Researcher: How does a nanobody hold on to a surface full of charged and polar side chains that are already well served by water? That is the problem at this site on a bacterial SRPBCC domain-containing protein, where small nonpolar patches lie among acidic and basic residues.

The target sequence is: MSAAGVETRTVTVEREIAHPAERIWRALTEPHLIAEWLMANDFVPEAGHRFGLKAEWGDLNCEVLEIEPERTLAYRWAGLGLDSVVTWTLTPVAGGTRLTMVQTGFLPEQKLAYHGARAGWPRFLDRLETVLAGLG

The starting nanobody is: QVQLQESGGGLVQPGGSLRLSCAASGFTFSIAMMYWVRQAPEKGLEWVSTISADGSYTYYKDSVKGRFTVSRDNAKNTLYLQMNSLKPEDAAQYYCAALTNDDGTISLYRGQGTQVTVSS

Folding the sequences together gives this model.
Amino acid sequence: MSAAGVETRTVTVEREIAHPAERIWRALTEPHLIAEWLMANDFVPEAGHRFGLKAEWGDLNCEVLEIEPERTLAYRWAGLGLDSVVTWTLTPVAGGTRLTMVQTGFLPEQKLAYHGARAGWPRFLDRLETVLAGLG
Amino acid sequence: QVQLQESGGGLVQPGGSLRLSCAASGFTFSIAMMYWVRQAPEKGLEWVSTISADGSYTYYKDSVKGRFTVSRDNAKNTLYLQMNSLKPEDAAQYYCAALTNDDGTISLYRGQGTQVTVSS
């Protein structure tokens, strides 16, 4: 259910990644790694922590909502008219980890943001896999 | 006016130690996530270490873990890097950097650096 009960669109991206969950967790939660695949940031892995993401076109205001090490990370992703929630889920599979990202909260009129997210998250995940390959 | 001034570099033999300092002014140091980065000749910038604003989270490049310790003194607006067991590959210009998030406005700053030379 979306916030305020309004029906919203959702973006889902999922990949099976040939890395253990603890390595992927580092890439999702260490600020220097987040900066390599996503954006410059002051992330702290602590529920209730407010942090920023610096995009070329503006700054995003975020807040950690849920954190279960190596399993779940959810945070509010707000800015530029958008008020959304990004949820990462890590599920062990043979040979690696299934990584799922779900972003909810796109209002019907926010077509540019929705389509931008659909195009952009796969590109961010490509960079994430490059970062993971660089970790020893 | 934001200023980040590194000091403490120098020439050291392999296995030696150095302590770098970074004096900060012109912004609220206590809300900044602070970084050490380095650059060797003909190479790009390489991340070394990160410390959260209150100092409660620290992170290290794998090759320096156990040898380097990042710390901060928010009362003195100063960031530190204790470098032990130095290796030739650690030779570089070392910079401190800051990411501030002032009420949703995110800014990035970097100092001018201090040179660390390790005889090979």

Modeller: It can cover the nonpolar patches while giving any buried polar group a partner. The structures and effects described here are a structural model's predictions, plausible but not verified by measurement. Numbering runs sequentially along each chain, without an antibody scheme.

At the start, the binder's CDR1 and CDR2 meet the target around P31 and the loop from N41 to P45. CDR3 lies against A40 to D42 and the strands carrying K54 and D59, while the framework reaches helical residues R26 and H32.

Researcher: What does Y to G at position 57, in CDR2, do?

Modeller: It is predicted to be severely damaging. The binder's Y57 rests against target V44 and P45, and with glycine no reliable binding pose emerges. Losing the ring probably uncovers that nonpolar patch, and glycine may also loosen the loop.

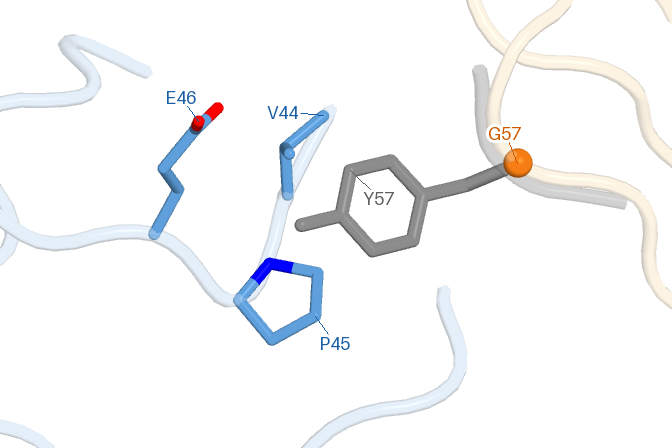
Y to G at position 57, overlaid on the earlier pose, with the old side chain gray, the new residue orange, and target V44, P45 and E46 blue. Dashes in these pictures mark polar contacts in a single prediction; a bond that most other predictions lack is treated as absent in the text.

Researcher: What about M to R at position 33, N to K at 101 and L to Q at 108?

Modeller: Together they are computed to be highly unfavorable. In the starting binder, M33 of CDR1 lies against target P31 and D42. In CDR3, N101 grazes the target and L108 covers its A40 and K54. The variant has no dependable pose. Making two nonpolar contacts polar may be responsible, but no swap is isolated.

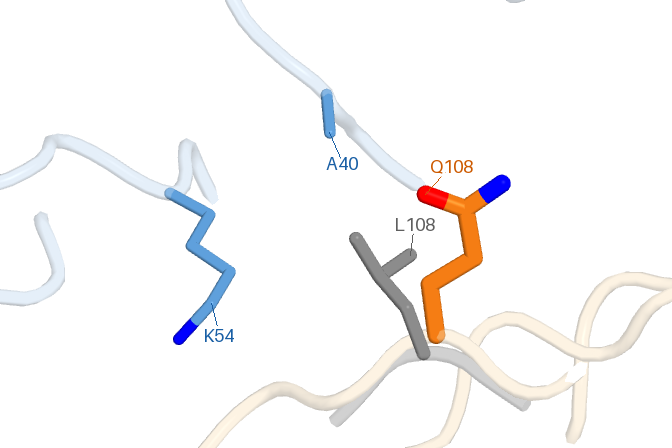
L to Q at position 108, overlaid on the earlier pose beside target A40 and K54.

Researcher: And G to R at position 104, in CDR3?

Modeller: That is predicted to destabilize the complex greatly. G104 only brushes target D59 and N61, and the arginine variant cannot be placed with confidence, despite the nearby acid. The loop may need glycine's small size or backbone freedom.

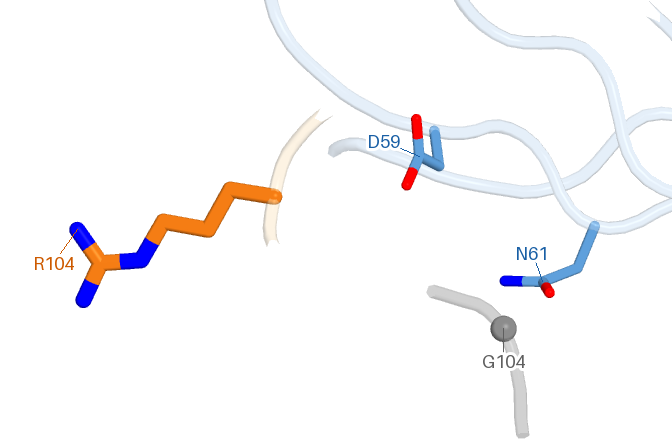
G to R at position 104, overlaid on the earlier pose near target D59 and N61.

Researcher: How does L to I at position 108 fare?

Modeller: The swap is predicted to be advantageous, and this variant becomes the running best. Leucine contacts target A40 and K54, whereas isoleucine keeps only K54. The contacts do not explain the gain, though branching nearer the backbone may suit this stretch of CDR3.

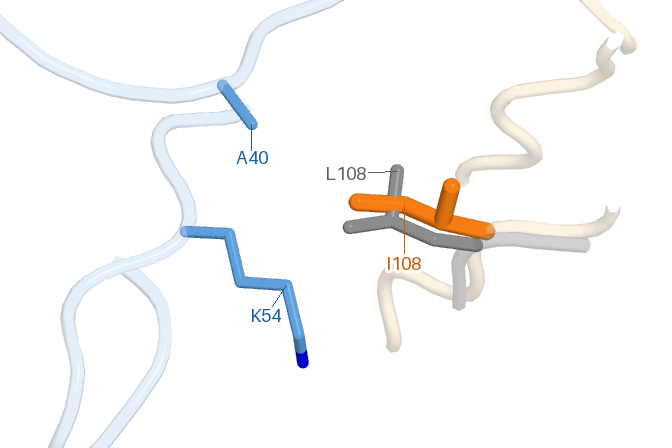
L to I at position 108, with target A40 and K54.

Researcher: Suppose we take M to A at position 33, T to R at 105 and I to D at 106.

Modeller: The set is predicted to be very damaging. In the running best, T105 skims target D59, while I106 lies across G52, L53, K54 and D59 and makes backbone hydrogen bonds to the last two. No credible pose remains. Aspartate there could repel target D59, and alanine could leave P31 uncovered, but their effects cannot be separated.

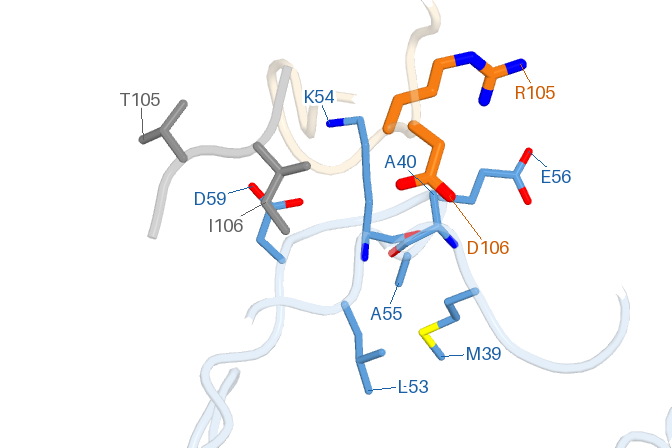
I to D at position 106 and T to R at 105, overlaid on the earlier pose near target L53, K54 and D59.

Researcher: What of T to S at position 50, D to E at 102 and I to V at 108?

Modeller: This combination is computed to be favorable, and all three swaps enter the running best. Position 50 in CDR2 loses a faint contact with target H32, position 102 in CDR3 has no lasting contact either way, and valine reaches target K54 less well than isoleucine. These contacts leave the improvement unexplained.

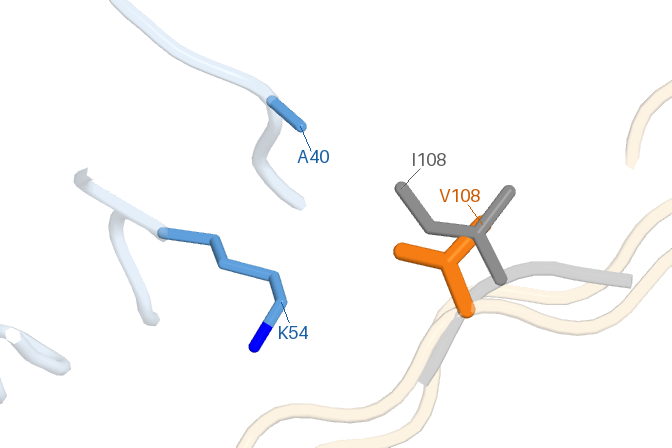
I to V at position 108, with target A40 and K54.

Researcher: How about Y to E at position 57 with L to F at 99, in CDR3?

Modeller: The pair is predicted to destabilize the complex. In the running best, Y57 covers target V44, P45 and E46 and hydrogen-bonds to E46. Glutamate retains only P45 and brings a like charge toward E46. Phenylalanine keeps leucine's contacts with target A40, N41 and D42 and adds G52, so the lost tyrosine seems the likelier cause.

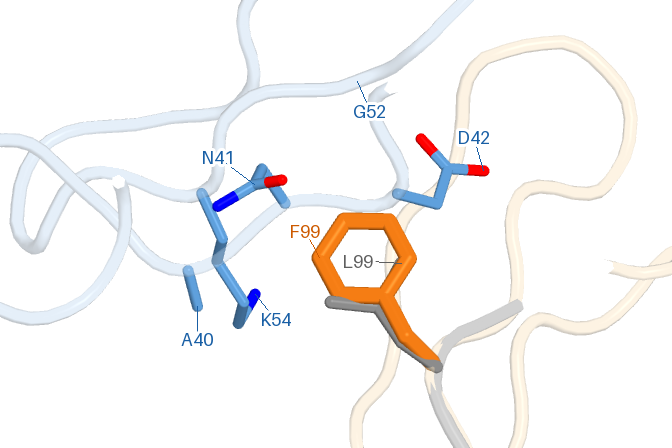
L to F at position 99, with target A40, N41, D42 and G52.

Researcher: What does M to N at position 33 do alone?

Modeller: It is computed to be strongly unfavorable. Methionine touches both P31 and D42 on the target, while the shorter, polar asparagine reaches only D42. This suggests that nonpolar contact with the proline ring matters.

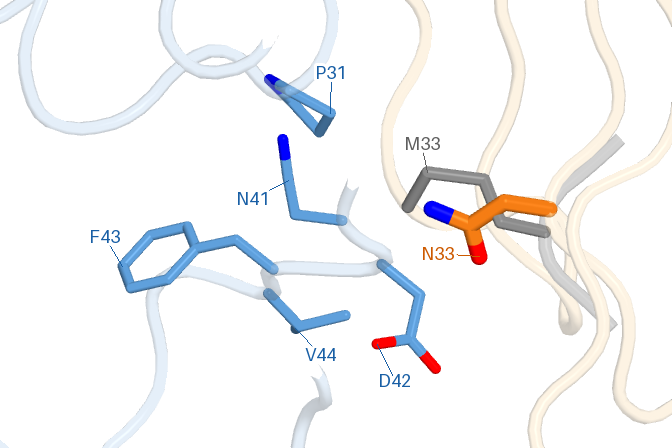
M to N at position 33, with target P31 and N41 through V44.

Researcher: And L to S at position 99?

Modeller: Serine is predicted to be highly damaging. Leucine sits against the target loop at A40, N41 and D42, and without it the binder's placement becomes uncertain. A small hydroxyl side chain probably cannot fill that space.

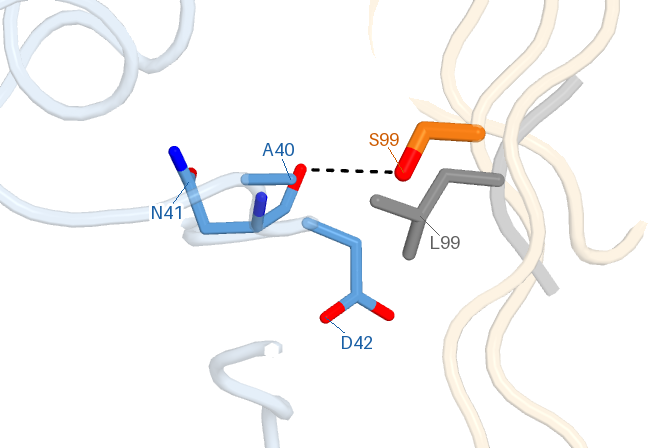
L to S at position 99, with target A40, N41 and D42.

Researcher: What happens with S to N at position 52, in CDR2?

Modeller: It is predicted to be tolerated, with essentially no change, so the running best keeps serine. Either residue only grazes target V44, which fits a peripheral position with room for a slightly larger polar group.

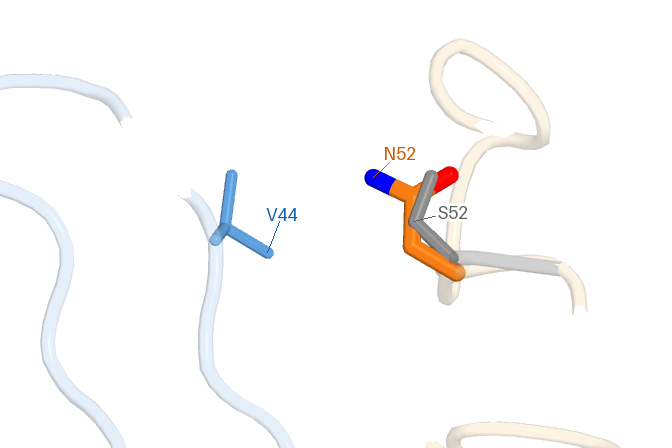
S to N at position 52, with target V44.

Researcher: Consider Y to V at position 59, L to Y at 99 and I to V at 106.

Modeller: These are predicted to destabilize the complex severely. Y59 in CDR2 normally leans on target E30 and P31, L99 on the loop around N41, and I106 on the strands. The variant has no trustworthy pose. Two side chains shrink and one grows, so any of the three patches could lose its fit.

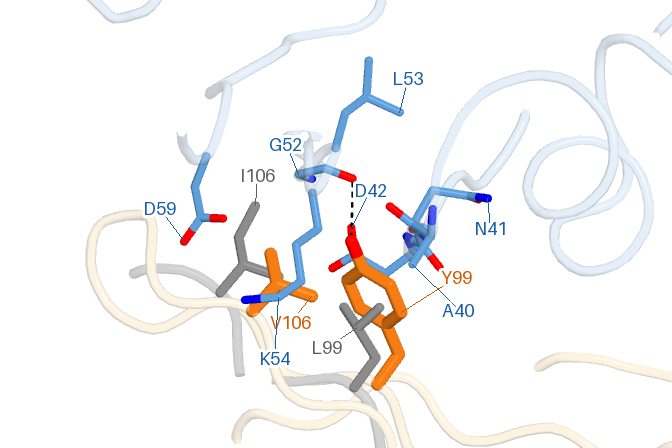
I to V at position 106 and L to Y at 99, with target A40 through D42, G52 through K54, and D59.

Researcher: What about I to S at position 106 by itself?

Modeller: That swap is computed to be very unfavorable, and it leaves the pose unresolved. Serine could in principle make the same backbone hydrogen bonds to target K54 and D59. Isoleucine's nonpolar bulk therefore seems important, perhaps because it holds those bonds in place and shields them from water.

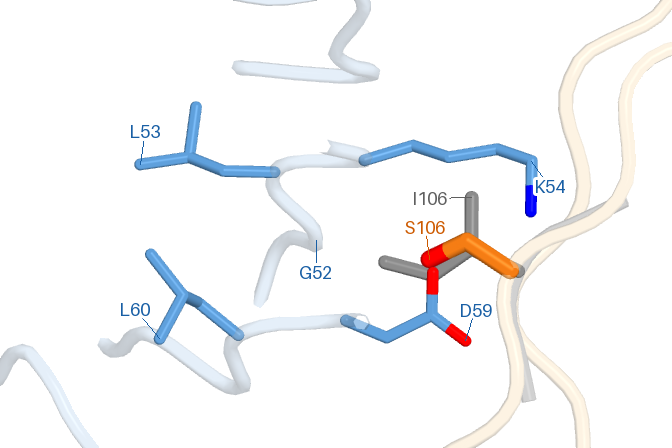
I to S at position 106, with target G52, L53, K54 and D59.

Researcher: How do M to W at position 33, Y to N at 57 and G to Q at 104 fare?

Modeller: They are predicted to be deeply damaging, and no convincing pose is found. Tryptophan may crowd target P31 and D42, asparagine offers less cover for V44 and P45, and glutamine adds bulk near D59 and N61. Each is a possible cause.

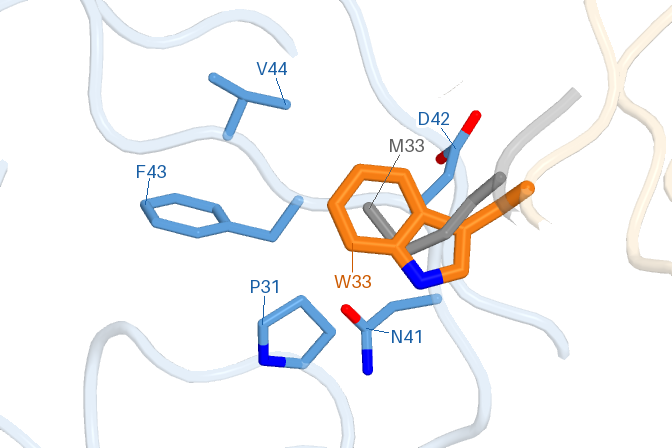
M to W at position 33, with target P31 and N41 through V44.

Researcher: And M to K at position 33, S to G at 52 and V to L at 108?

Modeller: This variant is computed to be strongly unfavorable, and its binding geometry is uncertain. S52 and V108 make only light contact with target V44 and K54, respectively, and the starting design accommodates leucine at 108. Suspicion thus falls on placing a charge where methionine meets target P31, although that swap is not isolated.

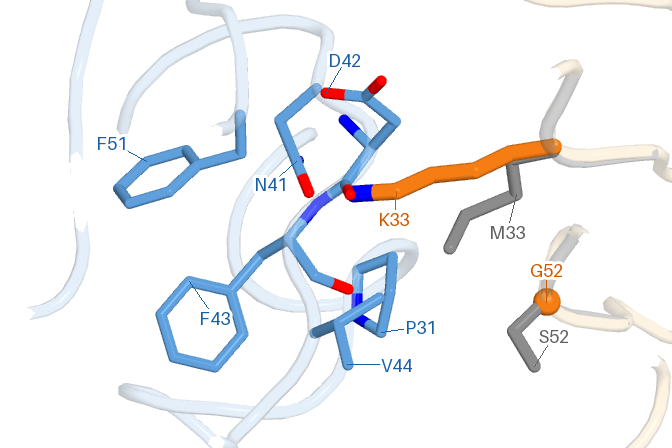
M to K at position 33 and S to G at 52, overlaid on the earlier pose near target P31, D42 and V44.

Researcher: What follows from Y to F at position 35, Y to K at 57 and Y to F at 59?

Modeller: The three are predicted to destabilize the complex greatly. Y35 in CDR1 hydrogen-bonds to the backbone of target N41, whereas phenylalanine lacks the hydroxyl and makes no lasting contact. Lysine at 57 keeps target V44 but loses P45 and E46, and phenylalanine at 59 keeps P31 but loses E30. The losses may add up.

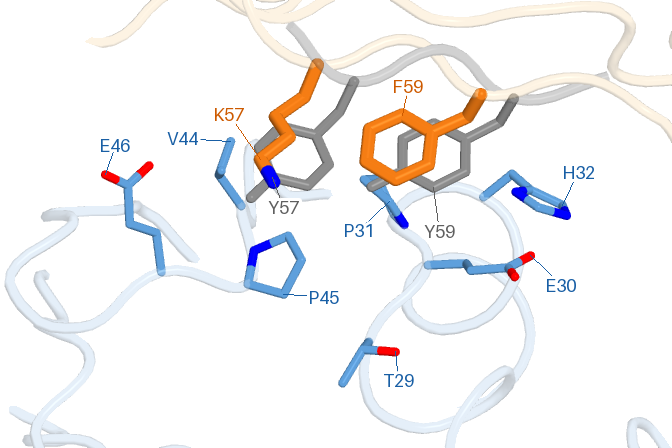
Y to F at position 59 and Y to K at 57, with target E30, P31 and V44 through E46.

Researcher: What about M to L at position 33, Y to R at 57 and N to R at 101?

Modeller: As a group they are predicted to be very damaging, with no reliable pose. The swaps may disturb methionine's fit against target P31 and tyrosine's hold on V44 through E46. N101 only skims target D42, F51, G52 and N61, and its replacement cannot be judged separately here.

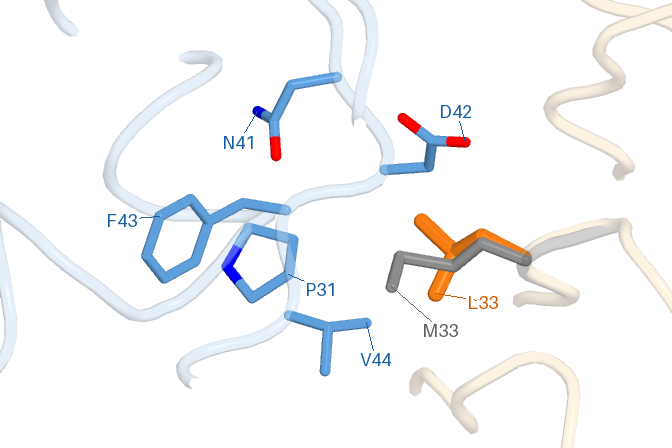
M to L at position 33, overlaid on the earlier pose near target P31 and D42.

Researcher: And N to R at position 101 with V to I at 108?

Modeller: This pair is predicted to stabilize the complex, and the variant becomes the running best. Arginine trades asparagine's glancing contacts for packing against target F51, and isoleucine restores fuller contact with K54. Either could supply the gain. The result also suggests that arginine at 101 is not, by itself, the previous variant's problem.

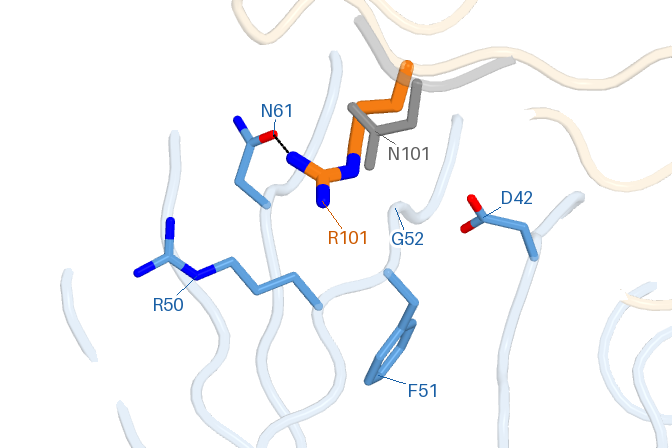
N to R at position 101, with target D42, F51, G52 and N61.

Researcher: Which design ranks highest overall?

Modeller: That one, which is computed to be far more favorable than the start. It carries T to S at position 50, N to R at 101, D to E at 102 and L to I at 108.

Its sequence is: QVQLQESGGGLVQPGGSLRLSCAASGFTFSIAMMYWVRQAPEKGLEWVSSISADGSYTYYKDSVKGRFTVSRDNAKNTLYLQMNSLKPEDAAQYYCAALTREDGTISIYRGQGTQVTVSS

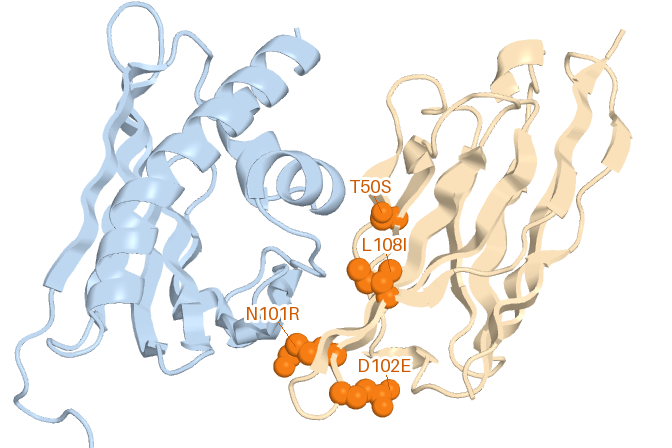
The whole final complex, with the target pale blue, the binder pale orange, and side chains that differ from the start as orange spheres.

Researcher: So what does this target want from a binder?

Modeller: The predictions favor well-fitted nonpolar contact, despite the charged surface. Single swaps point to four binder residues: flexible M33 against target P31 and D42, aromatic Y57 over V44 and P45 with a hydrogen bond to E46, aliphatic L99 against A40 through D42, and branched I106 along the strands, with its backbone bonded to K54 and D59.

Around that core, the favored design keeps binder W47 on target H32 and Y59 on E30 and P31, and adds R101 against target F51 and I108 against K54. Binder position 52 tolerates serine or asparagine. The hydrogen bond from binder Y35 is not among the final contacts, so its importance is less certain.

The predictions argue against small or polar replacements at the four core positions, and against arginine in place of binder G104. A nearby target acid is not reason enough to add a positive charge.